# Mutations in a minibinder designed against pyridoxamine 5'-phosphate oxidase

The surface covered by the binder lay on a Bacteroidota protein annotated as pyridoxamine 5'-phosphate oxidase. It comprised an N-terminal segment mixing lysines with hydrophobic residues, a central helix with exposed nonpolar and basic side chains, and an aspartate-bearing stretch near the C-terminus. The 88-residue minibinder met this surface mainly through helices 1, 2 and 4.

Target sequence: MFKLYKKIFQPKTSNQMKWKELNSINDLETALKASHEQPVALFKHSTRCSVSLMAKKSVERFWDLDIDAYYLDLIAHRDVSNSIAEQLEVQHQSPQMVLVKDGKAIYNASHGSIDVDAMGELL

Starting binder sequence: QNVSAELMYEHIYTLYLAVTTRLPPEKVAEFERVFEQIVDAPELDLDLVDELLDIAERLLPDLEPENASEVSSMIGIMRRLARRIRRQ

Predicted complex (target, then binder):
């Protein structure tokens, strides 16, 4: 296993994706309002889940979309997570990516199905 | 590098832990053999990664349902990453 360490401990060059935070219901309402000007992405992340971390790193690595992306720590902000499911009429999943246009979900994917290229096709 | 081979190696390690800590050694012998080939290769070998993922997928019935769901999700993420790397 220490051979693998040498392959993965190297410094990484990555496109540093800039997340906007969803920390409150007001943040969500602001993002939904902004979705009427330009689609926005909402990413729900569990800080205690390996699958969620893998998905987040993959999203960050391949993000090339010219839209705002909002990050939700769903462990810390379950009320926001519940509101996303309720207002956008999507079933809660973790991890989950939701693309919002005009206050409505136009893309919803979870776990290994989250695909930045597929989101780009909808823009 | 535009697409991170380091990210794939991180995912391979995460998958390795998820599979090998939850199954007896005799069931994971083939998985571990391919894992070692990937680690020993001078560069990331996506054909070996595909083989590793195929083996992991065949092991899903041997895992408890919650663990199988987790491993299945990891496989999906890694297959998508492999496709992205190949397109560059």

All complexes were computed models, and all binding outcomes were predicted from them rather than measured. Each candidate was made by mutating the running best, initially the starting binder, and was compared with it. Mutated positions always belong to the binder.

## 1. Gln1, Tyr9 and Glu10

With arginine in place of Gln1, tryptophan in place of Tyr9 and proline in place of Glu10, the candidate came out behind in the prediction. Gln1 had no stable partner, but in helix 1 Tyr9 had rested against target Leu4, Lys7 and Ile8, and Glu10 had formed salt bridges with target Lys12 and Lys57. The new complex could not be modeled reliably. Proline removes the charge and tends to disrupt helices, a plausible cause that was not tested alone.

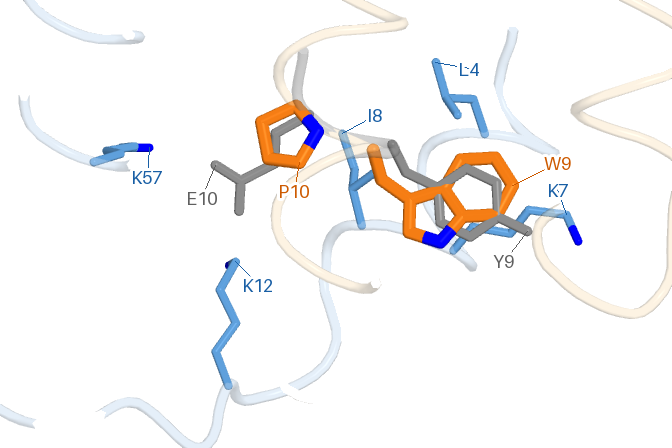
Tryptophan in place of Tyr9 and proline in place of Glu10, overlaid on the earlier pose, with old side chains gray, new ones orange, and target Leu4, Lys7, Ile8, Lys12 and Lys57 blue. Each close-up shows one of several predicted models, with close polar atoms joined by dashes; only those that persist from model to model count as bonds in the text.

## 2. Tyr9, Glu70 and Arg84

Phenylalanine in place of Tyr9, aspartate in place of Glu70 and glutamate in place of Arg84 were together predicted to impair binding. In helix 4, Glu70 had touched target Val51, while Arg84 had lain against target Phe62 and paired with target Asp117. The new contacts were uncertain, but reversing a charge beside an aspartate may have cost more than the two conservative mutations.

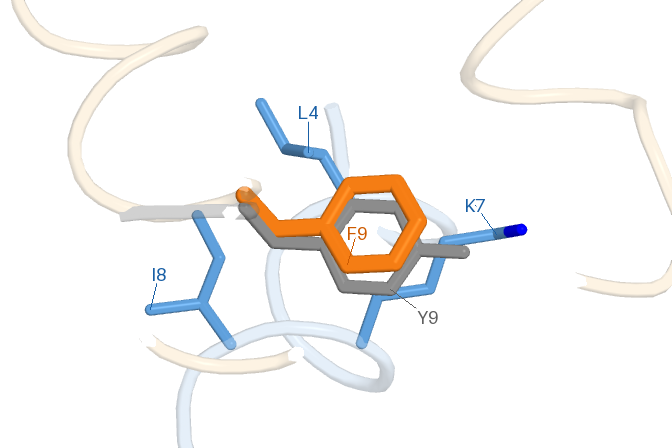
Phenylalanine in place of Tyr9, with target Leu4, Lys7 and Ile8.

## 3. Ser4, Val39 and Arg80

Isoleucine in place of Ser4, tryptophan in place of Val39 and methionine in place of Arg80 decreased predicted affinity. Ser4 had only grazed target Arg61, Val39 in helix 2 had fitted against target Lys3 and Leu4, and Arg80 in helix 4 had made a salt bridge to target Asp115 and a hydrogen bond to the target Gly112 backbone. No dependable arrangement emerged, leaving crowding by tryptophan as just one possible explanation.

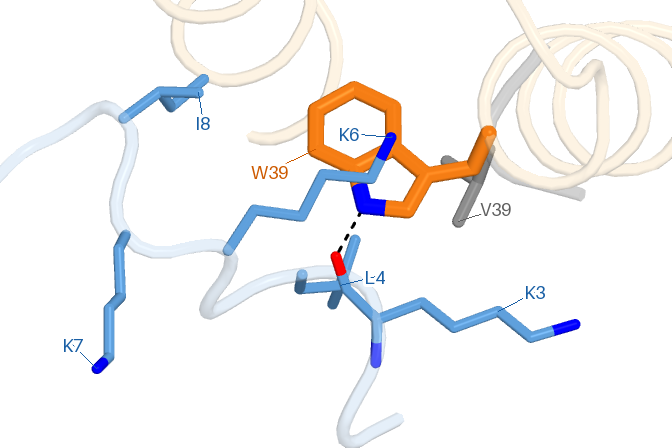
Tryptophan in place of Val39, with target Lys3, Leu4, Lys6, Lys7 and Ile8.

## 4. Glu6, His11 and Arg80

The combination of histidine in place of Glu6, tryptophan in place of His11 and leucine in place of Arg80 was predicted to be damaging. Glu6 had skimmed target residues 7 to 12, whereas His11 had contacted target Met54 and hydrogen-bonded to target Ser58. Tryptophan may have been too large there, and leucine could not make the polar contacts of Arg80, but the model was too uncertain to assign a cause.

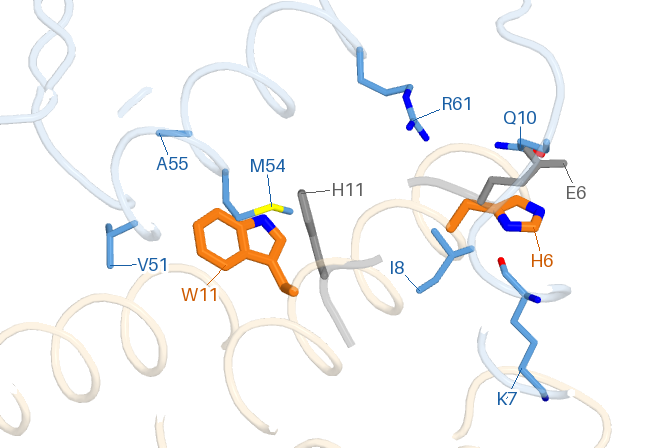
Histidine in place of Glu6 and tryptophan in place of His11, with target Lys7, Ile8, Gln10, Val51, Met54, Ala55 and Arg61.

## 5. Met74

Glutamine in place of Met74, the sole mutation, was predicted to impair binding. The methionine had extended from helix 4 onto Val51 and Met54 of the target's central helix. Although the candidate could not be positioned with confidence, glutamine is similar in size and much more polar, which suggested that this patch favored a hydrophobic partner.

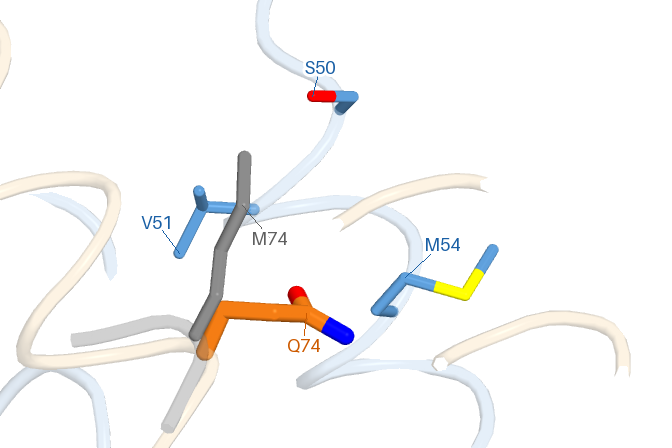
Glutamine in place of Met74, with target Ser50, Val51 and Met54.

## 6. Asn2 and Met74

A candidate with glutamine in place of both Asn2 and Met74 also came out behind in the prediction. Asn2 had made no lasting target contact, and the binder's placement was again unresolved. Losing the nonpolar contact of Met74 with target Val51 and Met54 was probably sufficient explanation.

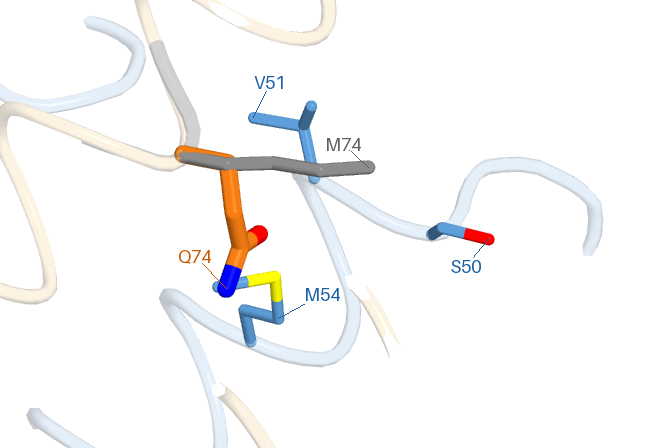
Glutamine in place of Met74, overlaid on the earlier pose, with target Ser50, Val51 and Met54.

## 7. Glu36

With tryptophan in place of Glu36, predicted affinity decreased. This helix 2 glutamate had no consistent partner on the target, and the candidate gave no trustworthy complex. The contacts did not explain the result.

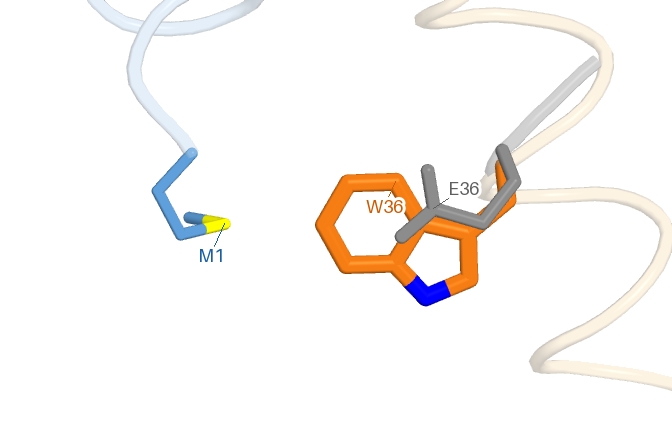
Tryptophan in place of Glu36, with target Met1.

## 8. Tyr13, Glu36 and Arg84

Phenylalanine in place of Tyr13, tyrosine in place of Glu36 and lysine in place of Arg84 were predicted to be tolerated, with no clear gain. Residue 13 in helix 1 shifted from target Leu4 to Met1, and residue 36 remained unengaged. Lys84 kept the contacts with target Phe62 and Asp117 and added a salt bridge to target Asp115. Elsewhere, binder Glu10 lost target Lys12, and binder Tyr16 lost target Met1. Gains and losses may have balanced, and the starting binder remained the running best.

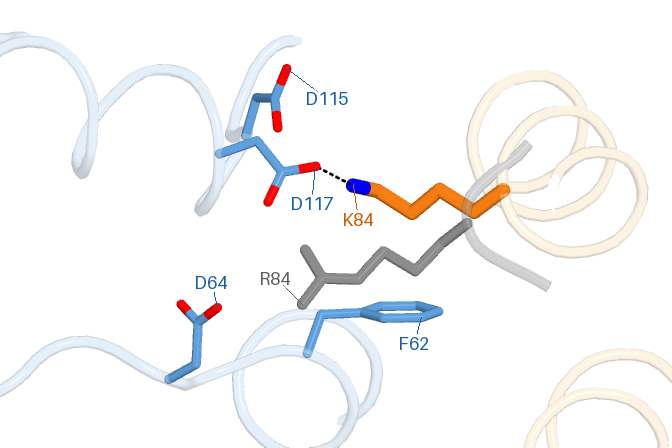
Lysine in place of Arg84, with target Phe62, Asp64, Asp115 and Asp117.

## 9. Glu10, Thr14 and Arg87

Alanine in place of Glu10, lysine in place of Thr14 and glutamine in place of Arg87 were jointly predicted to be damaging. The mutations removed the charges that had linked Glu10 to target Lys12 and Lys57, and Arg87 to target Asp117. They also put a charge where Thr14 had met hydrophobic target Met54. Any of these could have contributed, and the new geometry was unclear.

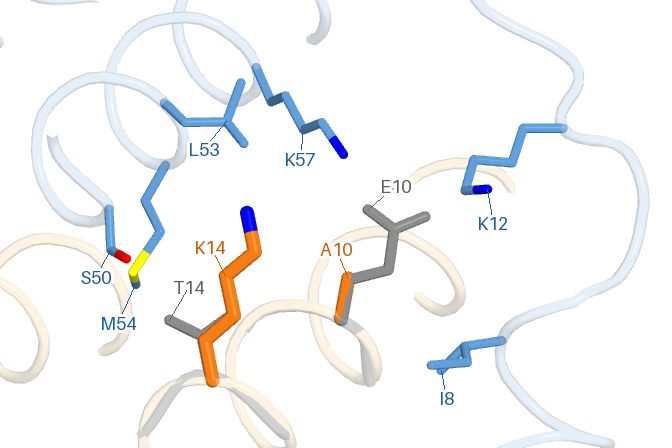
Alanine in place of Glu10 and lysine in place of Thr14, overlaid on the earlier pose, with target Ile8, Lys12, Ser50, Leu53, Met54 and Lys57.

## 10. Leu81

Valine in place of Leu81 was predicted to improve binding greatly. Both side chains reached from helix 4 to target Phe62, so a change of partner did not explain the gain. The shorter valine may have let the helix settle more comfortably against the aromatic ring while preserving hydrophobic contact. This candidate became the running best.

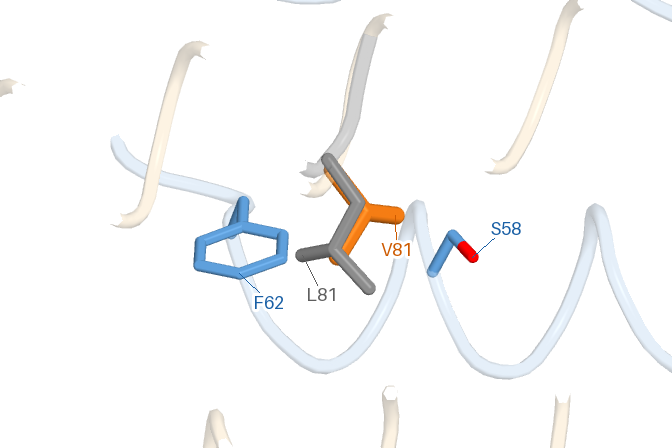
Valine in place of Leu81, with target Ser58 and Phe62.

## 11. Arg84 and Arg87

With histidine in place of Arg84 and valine in place of Arg87, the candidate came out behind the new running best in the prediction. In the Val81 background, Arg84 had formed salt bridges with target Asp64 and Asp117 and a hydrogen bond to the target Phe62 backbone. His84 still touched that phenylalanine and hydrogen-bonded to target Asp117, but made no salt bridge. Val87 lost the pairing with target Asp117 altogether, suggesting that this acidic patch favored positive charge.

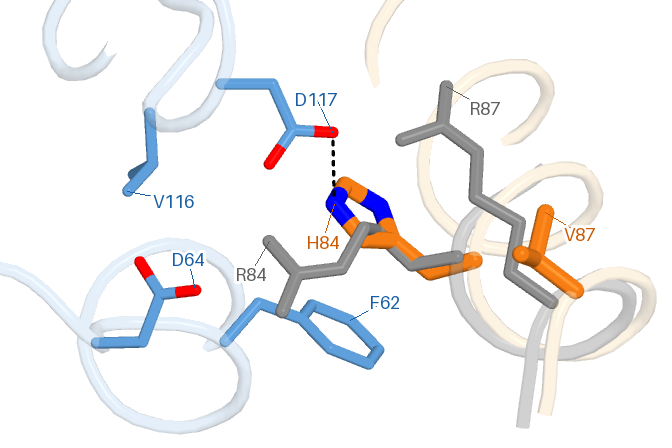
Histidine in place of Arg84 and valine in place of Arg87, with target Phe62, Asp64, Val116 and Asp117.

## 12. Leu7

Glutamate in place of Leu7 sharply decreased predicted affinity. The leucine, in helix 1, had nestled against target Lys57 and Arg61, and no reliable complex was obtained without it. Those residues have long hydrocarbon stems beneath their positive tips. Covering the stems apparently mattered more at this position than supplying an opposite charge.

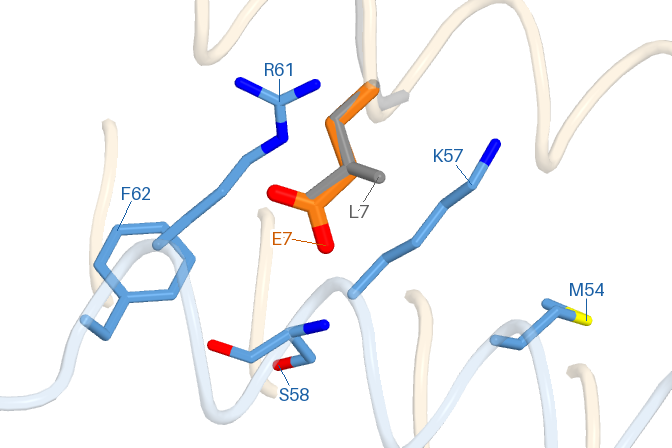
Glutamate in place of Leu7, with target Met54, Lys57, Ser58, Arg61 and Phe62.

## 13. Arg84

Lysine in place of Arg84, now on its own, left predicted affinity essentially unchanged. Lysine retained contact with target Phe62 and the salt bridge to target Asp117, but lost the backbone hydrogen bond and the link to target Asp64. Possibly in compensation, binder Ile77 reached target His111 and binder Arg80 hydrogen-bonded to the target Ile114 backbone. The running best kept its arginine.

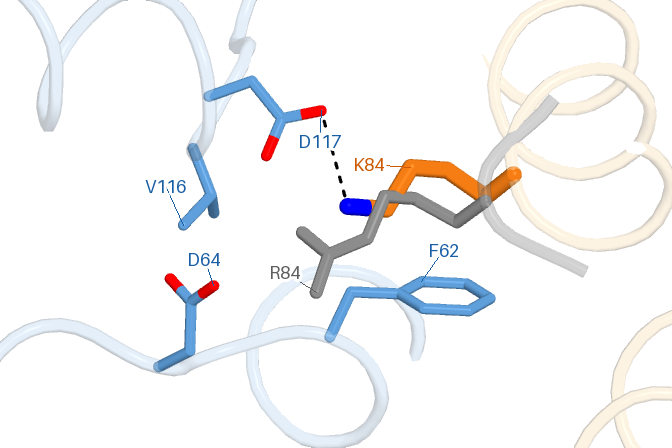
Lysine in place of Arg84, with target Phe62, Asp64, Val116 and Asp117.

## 14. His11, Tyr13 and Arg80

Leucine in place of His11, lysine in place of Tyr13 and histidine in place of Arg80 were predicted to impair binding. Leu11 stayed against target Met54 without the hydrogen bond to target Ser58, and residue 13 moved from target Met1 and Leu4 to Ile8. His80 still met target Gly112 and Asp115, though without a salt bridge. Binder Tyr9 also lost target Leu4, and binder Glu10 lost target Ile8, so the penalty may have been spread across several sites.

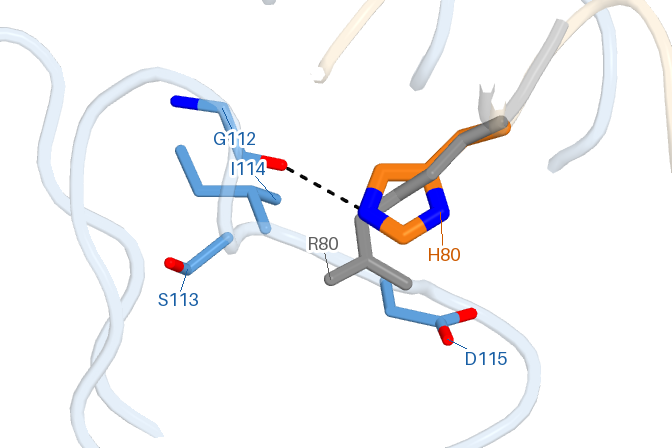
Histidine in place of Arg80, with target Gly112, Ser113, Ile114 and Asp115.

## 15. Glu10

Tyrosine in place of Glu10 was predicted to be severely damaging. In the running best, the glutamate lay along target Ile8 and formed a salt bridge with target Lys57. The candidate's binding mode was uncertain, but loss of that charge pairing, perhaps compounded by the bulky ring, was a likely cause. The earlier candidates carrying proline or alanine here were consistent with this reading.

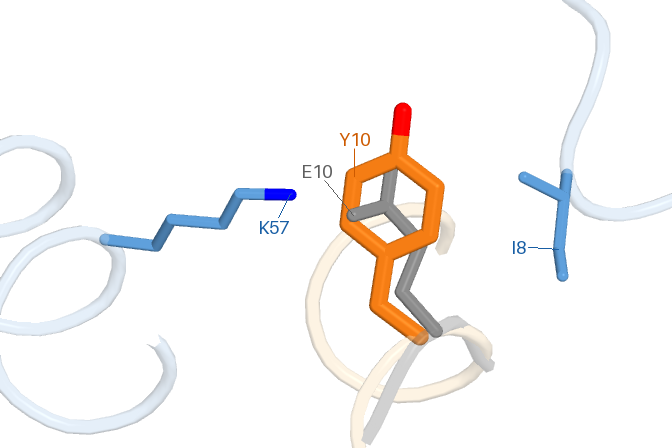
Tyrosine in place of Glu10, overlaid on the earlier pose, with target Ile8 and Lys57.

## 16. Tyr13 and Ser69

Alanine in place of Tyr13 and phenylalanine in place of Ser69 were together predicted to be advantageous. Ala13 kept contact with target Met1 but gave up target Leu4. In helix 4, Phe69 leaned against target His111, whereas serine had lacked a regular partner. The added contact between rings may have helped, although neither mutation was tested alone. Both joined Val81 in the running best.

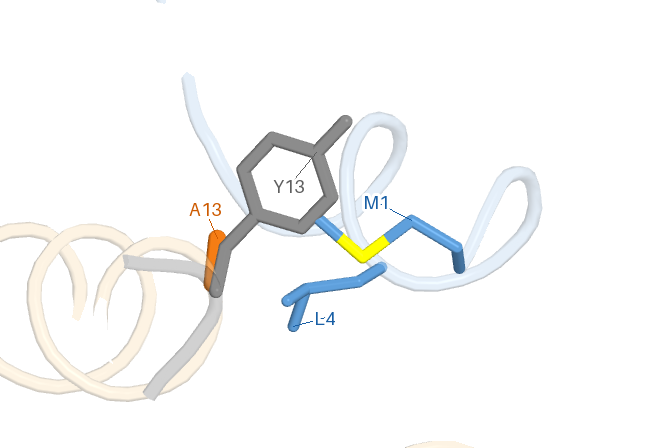
Alanine in place of Tyr13, with target Met1 and Leu4.

## 17. Gln1, Glu6 and Arg80

With aspartate in place of Gln1, serine in place of Glu6 and isoleucine in place of Arg80, the candidate came out ahead in the prediction. The previously unengaged first residue formed a salt bridge with target Arg61. Ser6 preserved the contact that Glu6 now made with target Phe9 and added a hydrogen bond to its backbone. Ile80 still touched target Asp115 but gave up the salt bridge and the hydrogen bond to target Gly112, while binder Arg83 gained contact with target Asp117. The new interactions may have outweighed those losses, and all three mutations were carried forward.

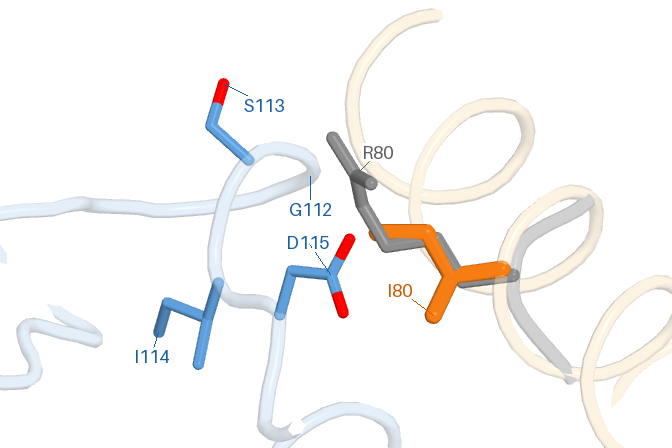
Isoleucine in place of Arg80, with target Gly112, Ser113, Ile114 and Asp115.

## The final design and the target's preferences

Candidate 17 was the best overall and came out far ahead of the starting binder in the prediction, with a confidently modeled interface. It carried the new residues Asp1, Ser6, Ala13, Phe69, Ile80 and Val81.

Final binder sequence: DNVSASLMYEHIATLYLAVTTRLPPEKVAEFERVFEQIVDAPELDLDLVDELLDIAERLLPDLEPENAFEVSSMIGIMRIVARRIRRQ

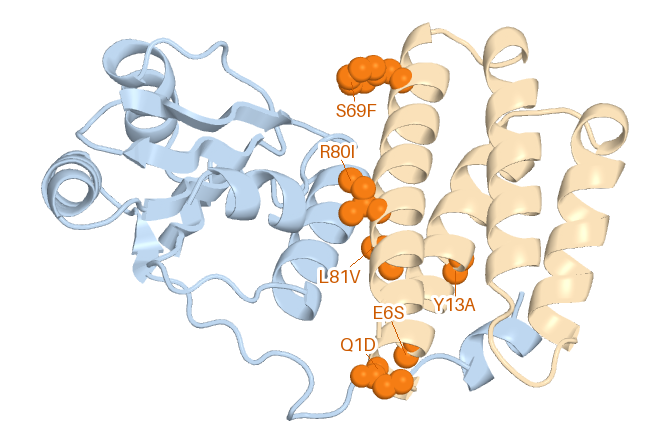
The final complex, with the target pale blue, the binder pale orange and side chains that differ from the start as orange spheres.

The predictions favored well-fitted hydrophobic side chains along the target's central helix: binder Leu7 against target Lys57 and Arg61, binder Met74 against target Val51 and Met54, and valine rather than leucine at binder position 81 against target Phe62. The target's N-terminal segment was covered by binder Tyr9, Phe35 and Val39, and binder His11 hydrogen-bonded to target Ser58, although none of these was tested individually.

Around this core, the predictions favored complementary charge, with glutamate at binder position 10 for target Lys57 and arginine or lysine at binder position 84 for target Asp117. Binder Asp1, Ser6 and Phe69 added contacts, but were favored only as parts of combinations. Those same combinations showed that binder Tyr13 and Arg80 were replaceable.

The predictions argued most directly against an acid at binder position 7, tyrosine at 10, a polar amide at 74 and, for unclear reasons, tryptophan at 36. They also disfavored removing the positive charges at 84 and 87 together.